The target is a dodecin domain-containing protein from the Terrabacteria group.

Target sequence: MSEKQDHVPGAVVRISEIVGSSPNSFSDAVRNAVQAAAQTVRGIRGVEVIGSNADVDENGNLSLYKVHCKIAFVVER

Starting minibinder sequence: SAYRLDVRQGPPVNGSDERALLLSLVPANPDRPDDPDAVPLARAILFRDGDEWRFRASGLPDAARLLARWIEAHKDDFVEAYQ

Predicted complex (target, then binder):
Amino acid sequence: MSEKQDHVPGAVVRISEIVGSSPNSFSDAVRNAVQAAAQTVRGIRGVEVIGSNADVDENGNLSLYKVHCKIAFVVER
Amino acid sequence: SAYRLDVRQGPPVNGSDERALLLSLVPANPDRPDDPDAVPLARAILFRDGDEWRFRASGLPDAARLLARWIEAHKDDFVEAYQ
Repeated sequence: MSEKQDHVPGAVVRISEIVGSSPNSFSDAVRNAVQAAAQTVRGIRGVEVIGSNADVDENGNLSLYKVHCKIAFVVER
Repeated sequence: SAYRLDVRQGPPVNGSDERALLLSLVPANPDRPDDPDAVPLARAILFRDGDEWRFRASGLPDAARLLARWIEAHKDDFVEAYQ
């Protein structure tokens, strides 16, 4: 297996924040955020969920799942 | 409609390597959705204890029961999202 790109000396990693959302679950919201980011950047090295939230009705039903993600990717030159 | 559930990571507990999740059930306020001054009606900590994820909830009794019921039903999704 080849070495990971983030172990290259002098590599620059950029951090972007993105909010993913889903009507179904927090995990789906994360997946949506990563998929959207992957459409515009290459070299994604990691995703950190720094927070999440959802609306709750009086019966405990959840909706509007949101995740706040930091996505790390390698800047190529 | 009446509340918002906020989730964030906290430090590991019980000697675990896994970070805990801190949950807050706050009154919904569409004008200030991330209000740092919002007072939670109930809070919970979801943490790794041995090979299982467990939780403790506290706060106003009805709100704490709602939060506990929700965690029991959905804790795998919480853990998965932060992994």

All structures and outcomes here come from computation, not from experiment.

## Variant 1

Do R4→I and Y82→M make this a weaker binder of the target?

Prediction: Yes, weaker. In the binder's helix, Y82 lies against target V49 and G51 and hydrogen-bonds to S52, whereas methionine keeps only the V49 contact. On the binder's first strand, I4 still meets target N53 and adds D55. Neither mutation can be blamed alone, and the start remains the working design.

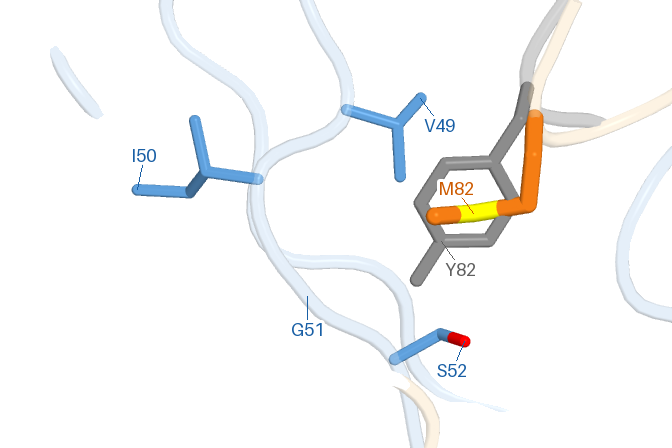
Y82→M near target V49, G51 and S52, with the old side chain gray, the new one orange and target residues blue. The close-ups each come from a single predicted structure, whose polar contacts are dashed; only those that persist from model to model count as bonds in the text.

## Variant 2

What is the binding consequence of Q9→P?

Prediction: Enhanced binding. Glutamine on the first strand only grazes target V49, while proline rests against I50, plausibly a better nonpolar match. Elsewhere, binder R19 gains a salt bridge to target E48, and binder A2 and Y82 settle against target E58 and S52. The mutation is kept.

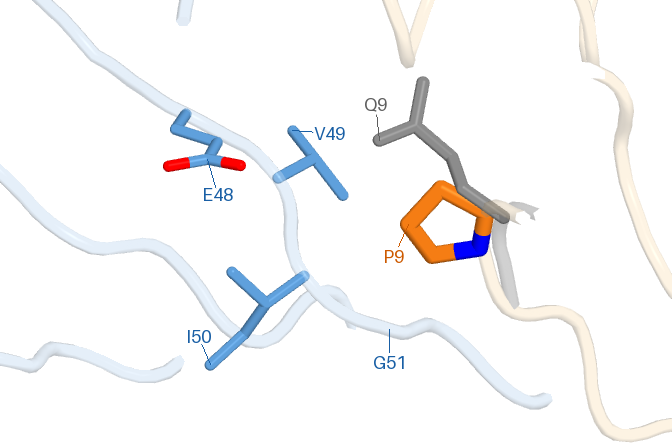
Q9→P beside target E48, V49, I50 and G51.

## Variant 3

With S1→I and Y82→Q, does the binder retain less affinity than the working design?

Prediction: Yes, far less. Q82 touches target V49 but loses G51 and the hydrogen bonds to S52. I1 trades contact with target D55 for a backbone hydrogen bond to E58, and neighbouring binder A2 loses its backbone pairing with target V56. Either site may contribute.

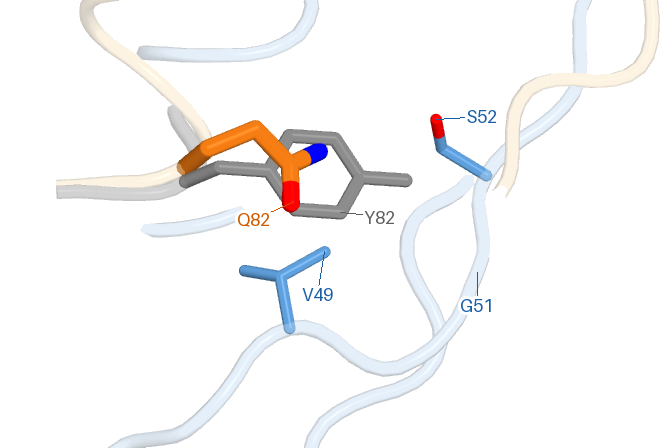
Y82→Q with target V49, G51 and S52.

## Variant 4

Does A81→Y weaken the binder?

Prediction: No, binding is about unchanged. The small helix alanine touches target F26, while tyrosine reaches S27 and V30 instead. Binder D77 loses its hydrogen bond to the target F26 backbone, so gains and losses may cancel. Alanine stays.

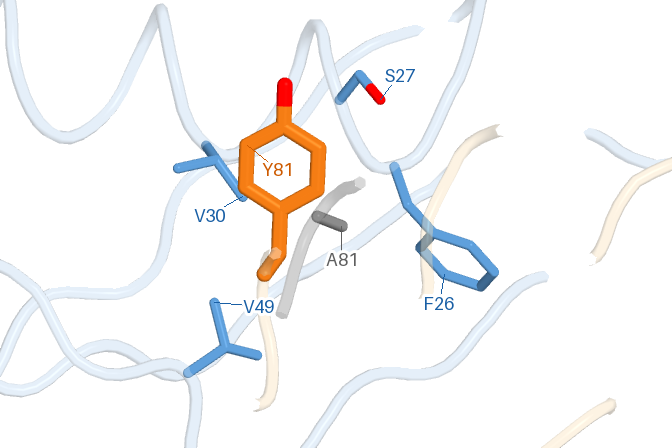
A81→Y near target F26, S27 and V30.

## Variant 5

How does F78→M affect binding?

Prediction: It enhances binding. Both side chains reach from the helix to target F26, so the contacts alone do not explain the gain. Flexible methionine may fit against that ring more comfortably than a rigid phenylalanine. M78 joins the working design.

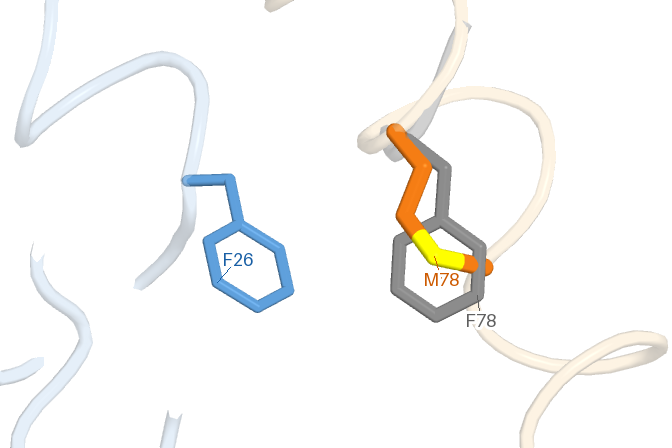
F78→M beside target F26.

## Variant 6

Does the D77→S variant hold less affinity than the working design?

Prediction: Yes, it holds less. Aspartate nestles against target S25 and F26 and hydrogen-bonds to the F26 and S27 backbone and the S27 side chain. Serine hardly reaches them. A carboxylate suits the exposed amides at the start of a target helix, and serine is probably too short to substitute.

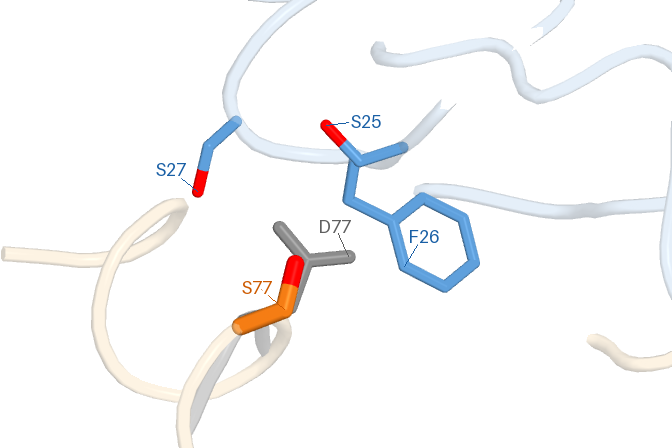
D77→S with target S25, F26 and S27.

## Variant 7

Do Y3→G and Y82→G make a weaker binder?

Prediction: No, binding is about the same. G3 keeps the backbone pairing with target V56 but loses the side-chain contact, and G82 has no lasting target contact. Binder L5 regains contact with target L62, which hardly explains such tolerance. Y82 therefore seems dispensable in this setting, although the working design keeps both tyrosines.

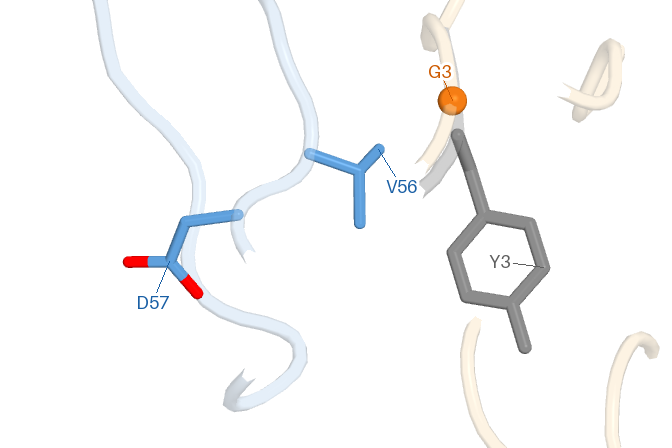
Y3→G beside target V56 and D57.

## Variant 8

What do R19→N and A81→Y together do to binding?

Prediction: They greatly reduce it. N19, in a loop, loses the salt bridge to target E48. Y81 meets target F26 and V49, while binder D77 loses its hold on target S25 and F26. Since A81→Y alone is tolerated in variant 4, the penalty may reflect asparagine, the combination, or tyrosine now sitting near M78.

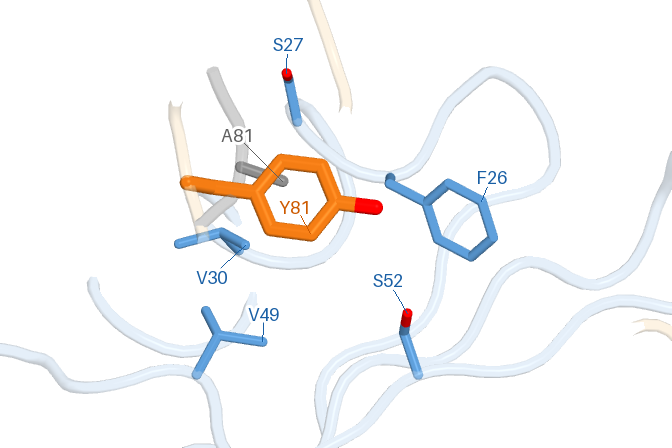
A81→Y among target F26, S27, V30 and V49.

## Variant 9

Do H74→W and D77→H leave less affinity than the working design has?

Prediction: Yes, far less. H74 touches target L62, but the larger tryptophan finds no stable partner. H77 merely brushes target S27, without aspartate's hydrogen bonds. That loss echoes variant 6 and probably contributes, though tryptophan may add its own cost.

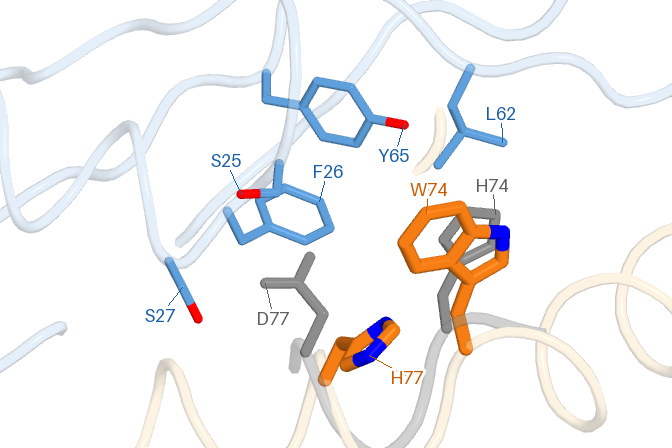
D77→H and H74→W with target S25, F26, S27, L62 and Y65.

## Variant 10

Is the binder weaker with V7→I and W70→I?

Prediction: No, much stronger. I7 preserves the strand's backbone pairing with target S52, and its longer side chain reaches F26. In the helix, I70 keeps tryptophan's contacts with target V56 and L62 but gives up those with G60, including a hydrogen bond. Aliphatic side chains appear to suit this nonpolar surface, though the credit cannot be divided. Both mutations are kept.

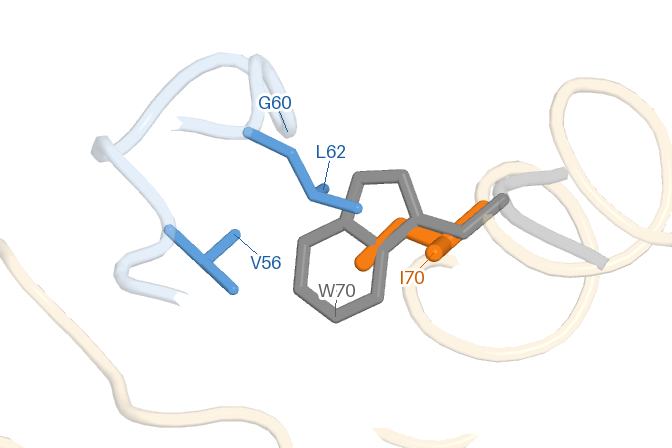
W70→I near target V56, G60 and L62.

## Variant 11

What is the binding consequence of I70→V?

Prediction: Essentially unaltered binding. Valine keeps target L62 and exchanges V56 for G60, while binder L25 now touches target V56, perhaps compensating for the shorter side chain. I70 stays.

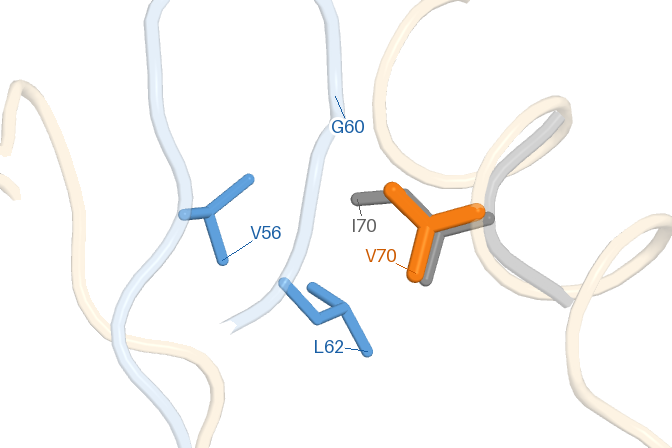
I70→V near target V56, G60 and L62.

## Variant 12

Does the variant with I7→Y and H74→M retain less affinity than the working design?

Prediction: Yes, it retains less. Y7 keeps the target F26 contact and backbone pairing and also presses against target S52, where binder Y82 loses its packing. M74 meets target Y65 instead of L62. Crowding by the new ring is possible, but its effect is not isolated.

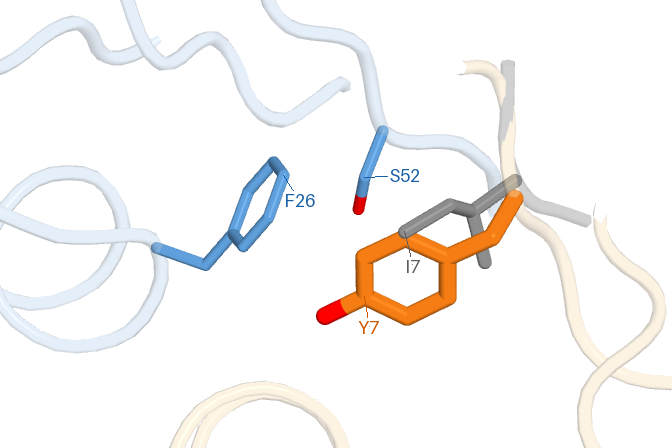
I7→Y with target F26 and S52.

## Variant 13

Do L5→V and A81→S weaken binding?

Prediction: No, it is about unchanged. V5 keeps the backbone pairing with target A54 and adds nonpolar contact with A54 and V56. S81 touches target F26 as alanine does, while binder D77 and E80 lose some contact with target S27. These shifts may offset each other, and neither mutation is kept.

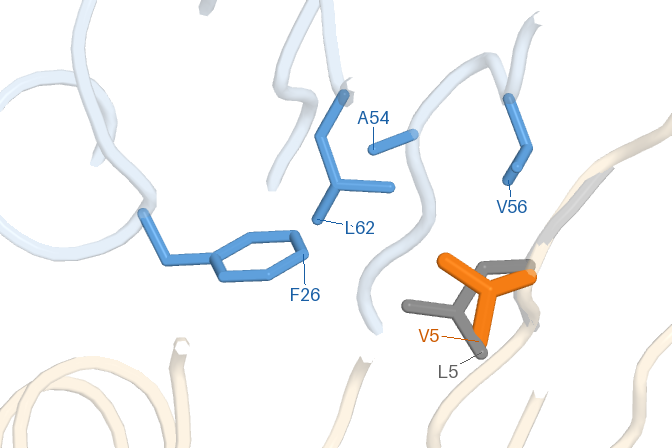
L5→V among target F26, A54, V56 and L62.

## Variant 14

How do D31→E and E80→R affect binding?

Prediction: They leave it much the same. Loop position 31 has no persistent target contact with either acid. In the helix, E80 leans on target S27, which arginine only skims, and binder Q83 gains a backbone hydrogen bond to target S2. The charge at position 80 seems to matter little, and the working design stands.

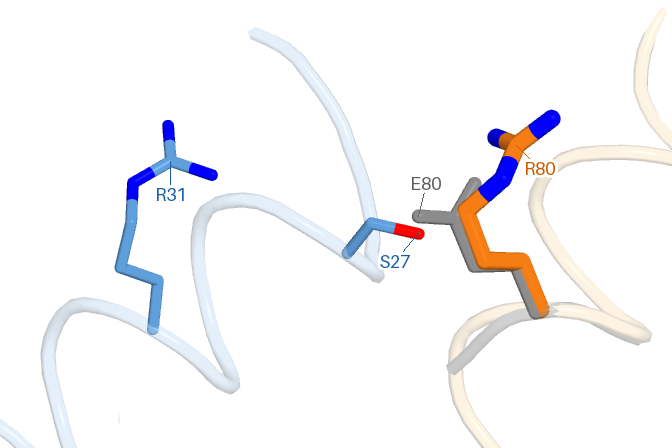
E80→R near target S27 and R31.

## Variant 15

Does the R19→H variant retain less affinity than the working design?

Prediction: No, about the same. Histidine loses the salt bridge to target E48 and forms nothing lasting in its place. The bridge thus appears to add little, as is common for charge pairs exposed to water, and its loss alone is unlikely to explain variant 8. R19 stays.

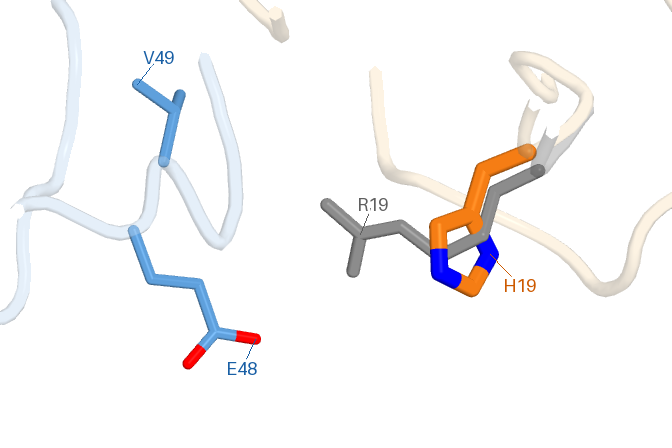
R19→H near target E48 and V49.

## Variant 16

Does H74→L make this a weaker binder?

Prediction: No, binding is about unchanged. Histidine and leucine both rest on target L62, suggesting that histidine's polar atoms are not needed at this helix position. H74 stays.

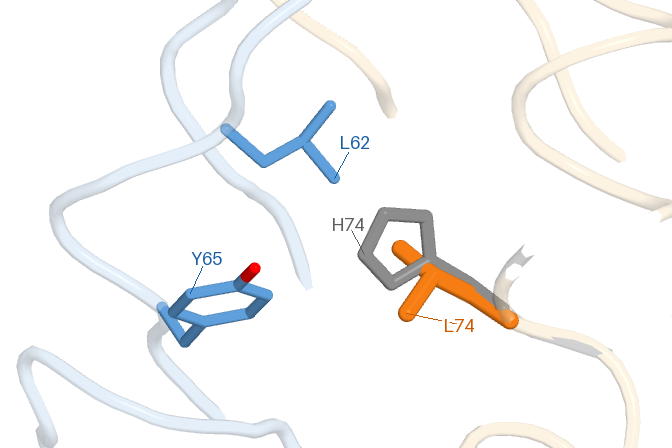
H74→L beside target L62 and Y65.

## Variant 17

What is the binding consequence of R8→E and I70→W?

Prediction: Greatly reduced binding. On the first strand, R8 hydrogen-bonds to the target I50 backbone, which glutamate scarcely contacts. W70 keeps target L62 but meets F26 instead of V56. Both the lost hydrogen bond and the added bulk could matter, and neither mutation is kept.

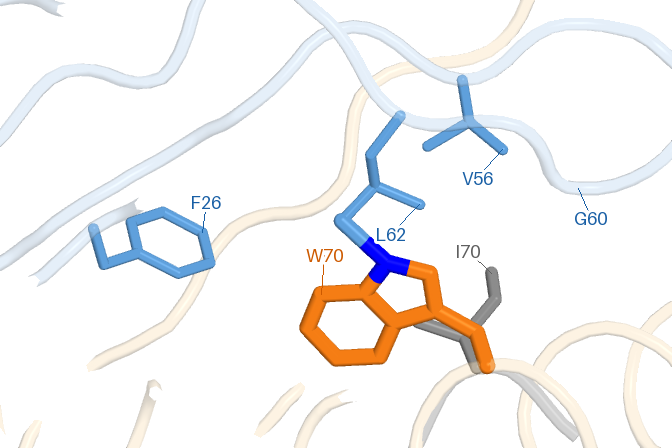
I70→W among target F26, V56, G60 and L62.

## What this target wants

The best design overall is variant 10, which carries V7→I, Q9→P, W70→I and F78→M. It is predicted to bind far better than the start, with a confidently modelled interface.

Final sequence: SAYRLDIRPGPPVNGSDERALLLSLVPANPDRPDDPDAVPLARAILFRDGDEWRFRASGLPDAARLLARIIEAHKDDMVEAYQ

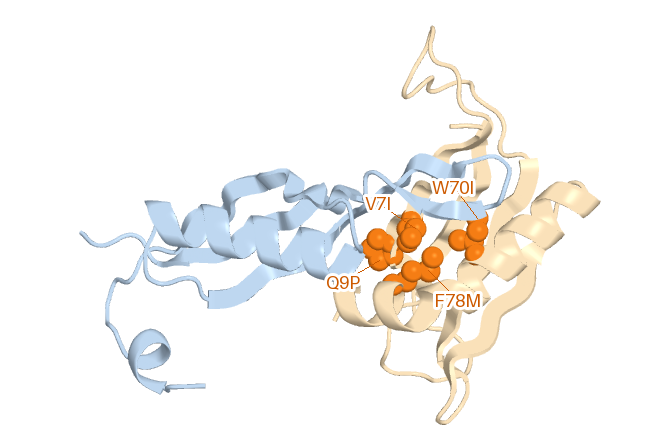
The final complex, with the target pale blue, the binder pale orange and side chains that differ from the start as orange spheres.

The predictions favor a binder strand whose positions 2, 3, 5 and 7 pair with the target backbone at V56, A54 and S52, followed by R8 and P9 against target I50. They also favor moderately sized nonpolar side chains: binder I7 and M78 at target F26, and isoleucine or valine at binder position 70 beside target L62. Histidine or leucine serves at position 74, and aspartate is preferred at 77, where it caps the target helix.

Binder positions 19 and 80 look more permissive. A small residue at 81 and tyrosine at 82 are the cautious choices, since the results of replacing them vary with the accompanying mutations. The predictions argue against losing the D77 hydrogen bonds and, on the evidence of paired mutations only, against glutamate at 8 or large aromatic rings at 7, 70 and 74.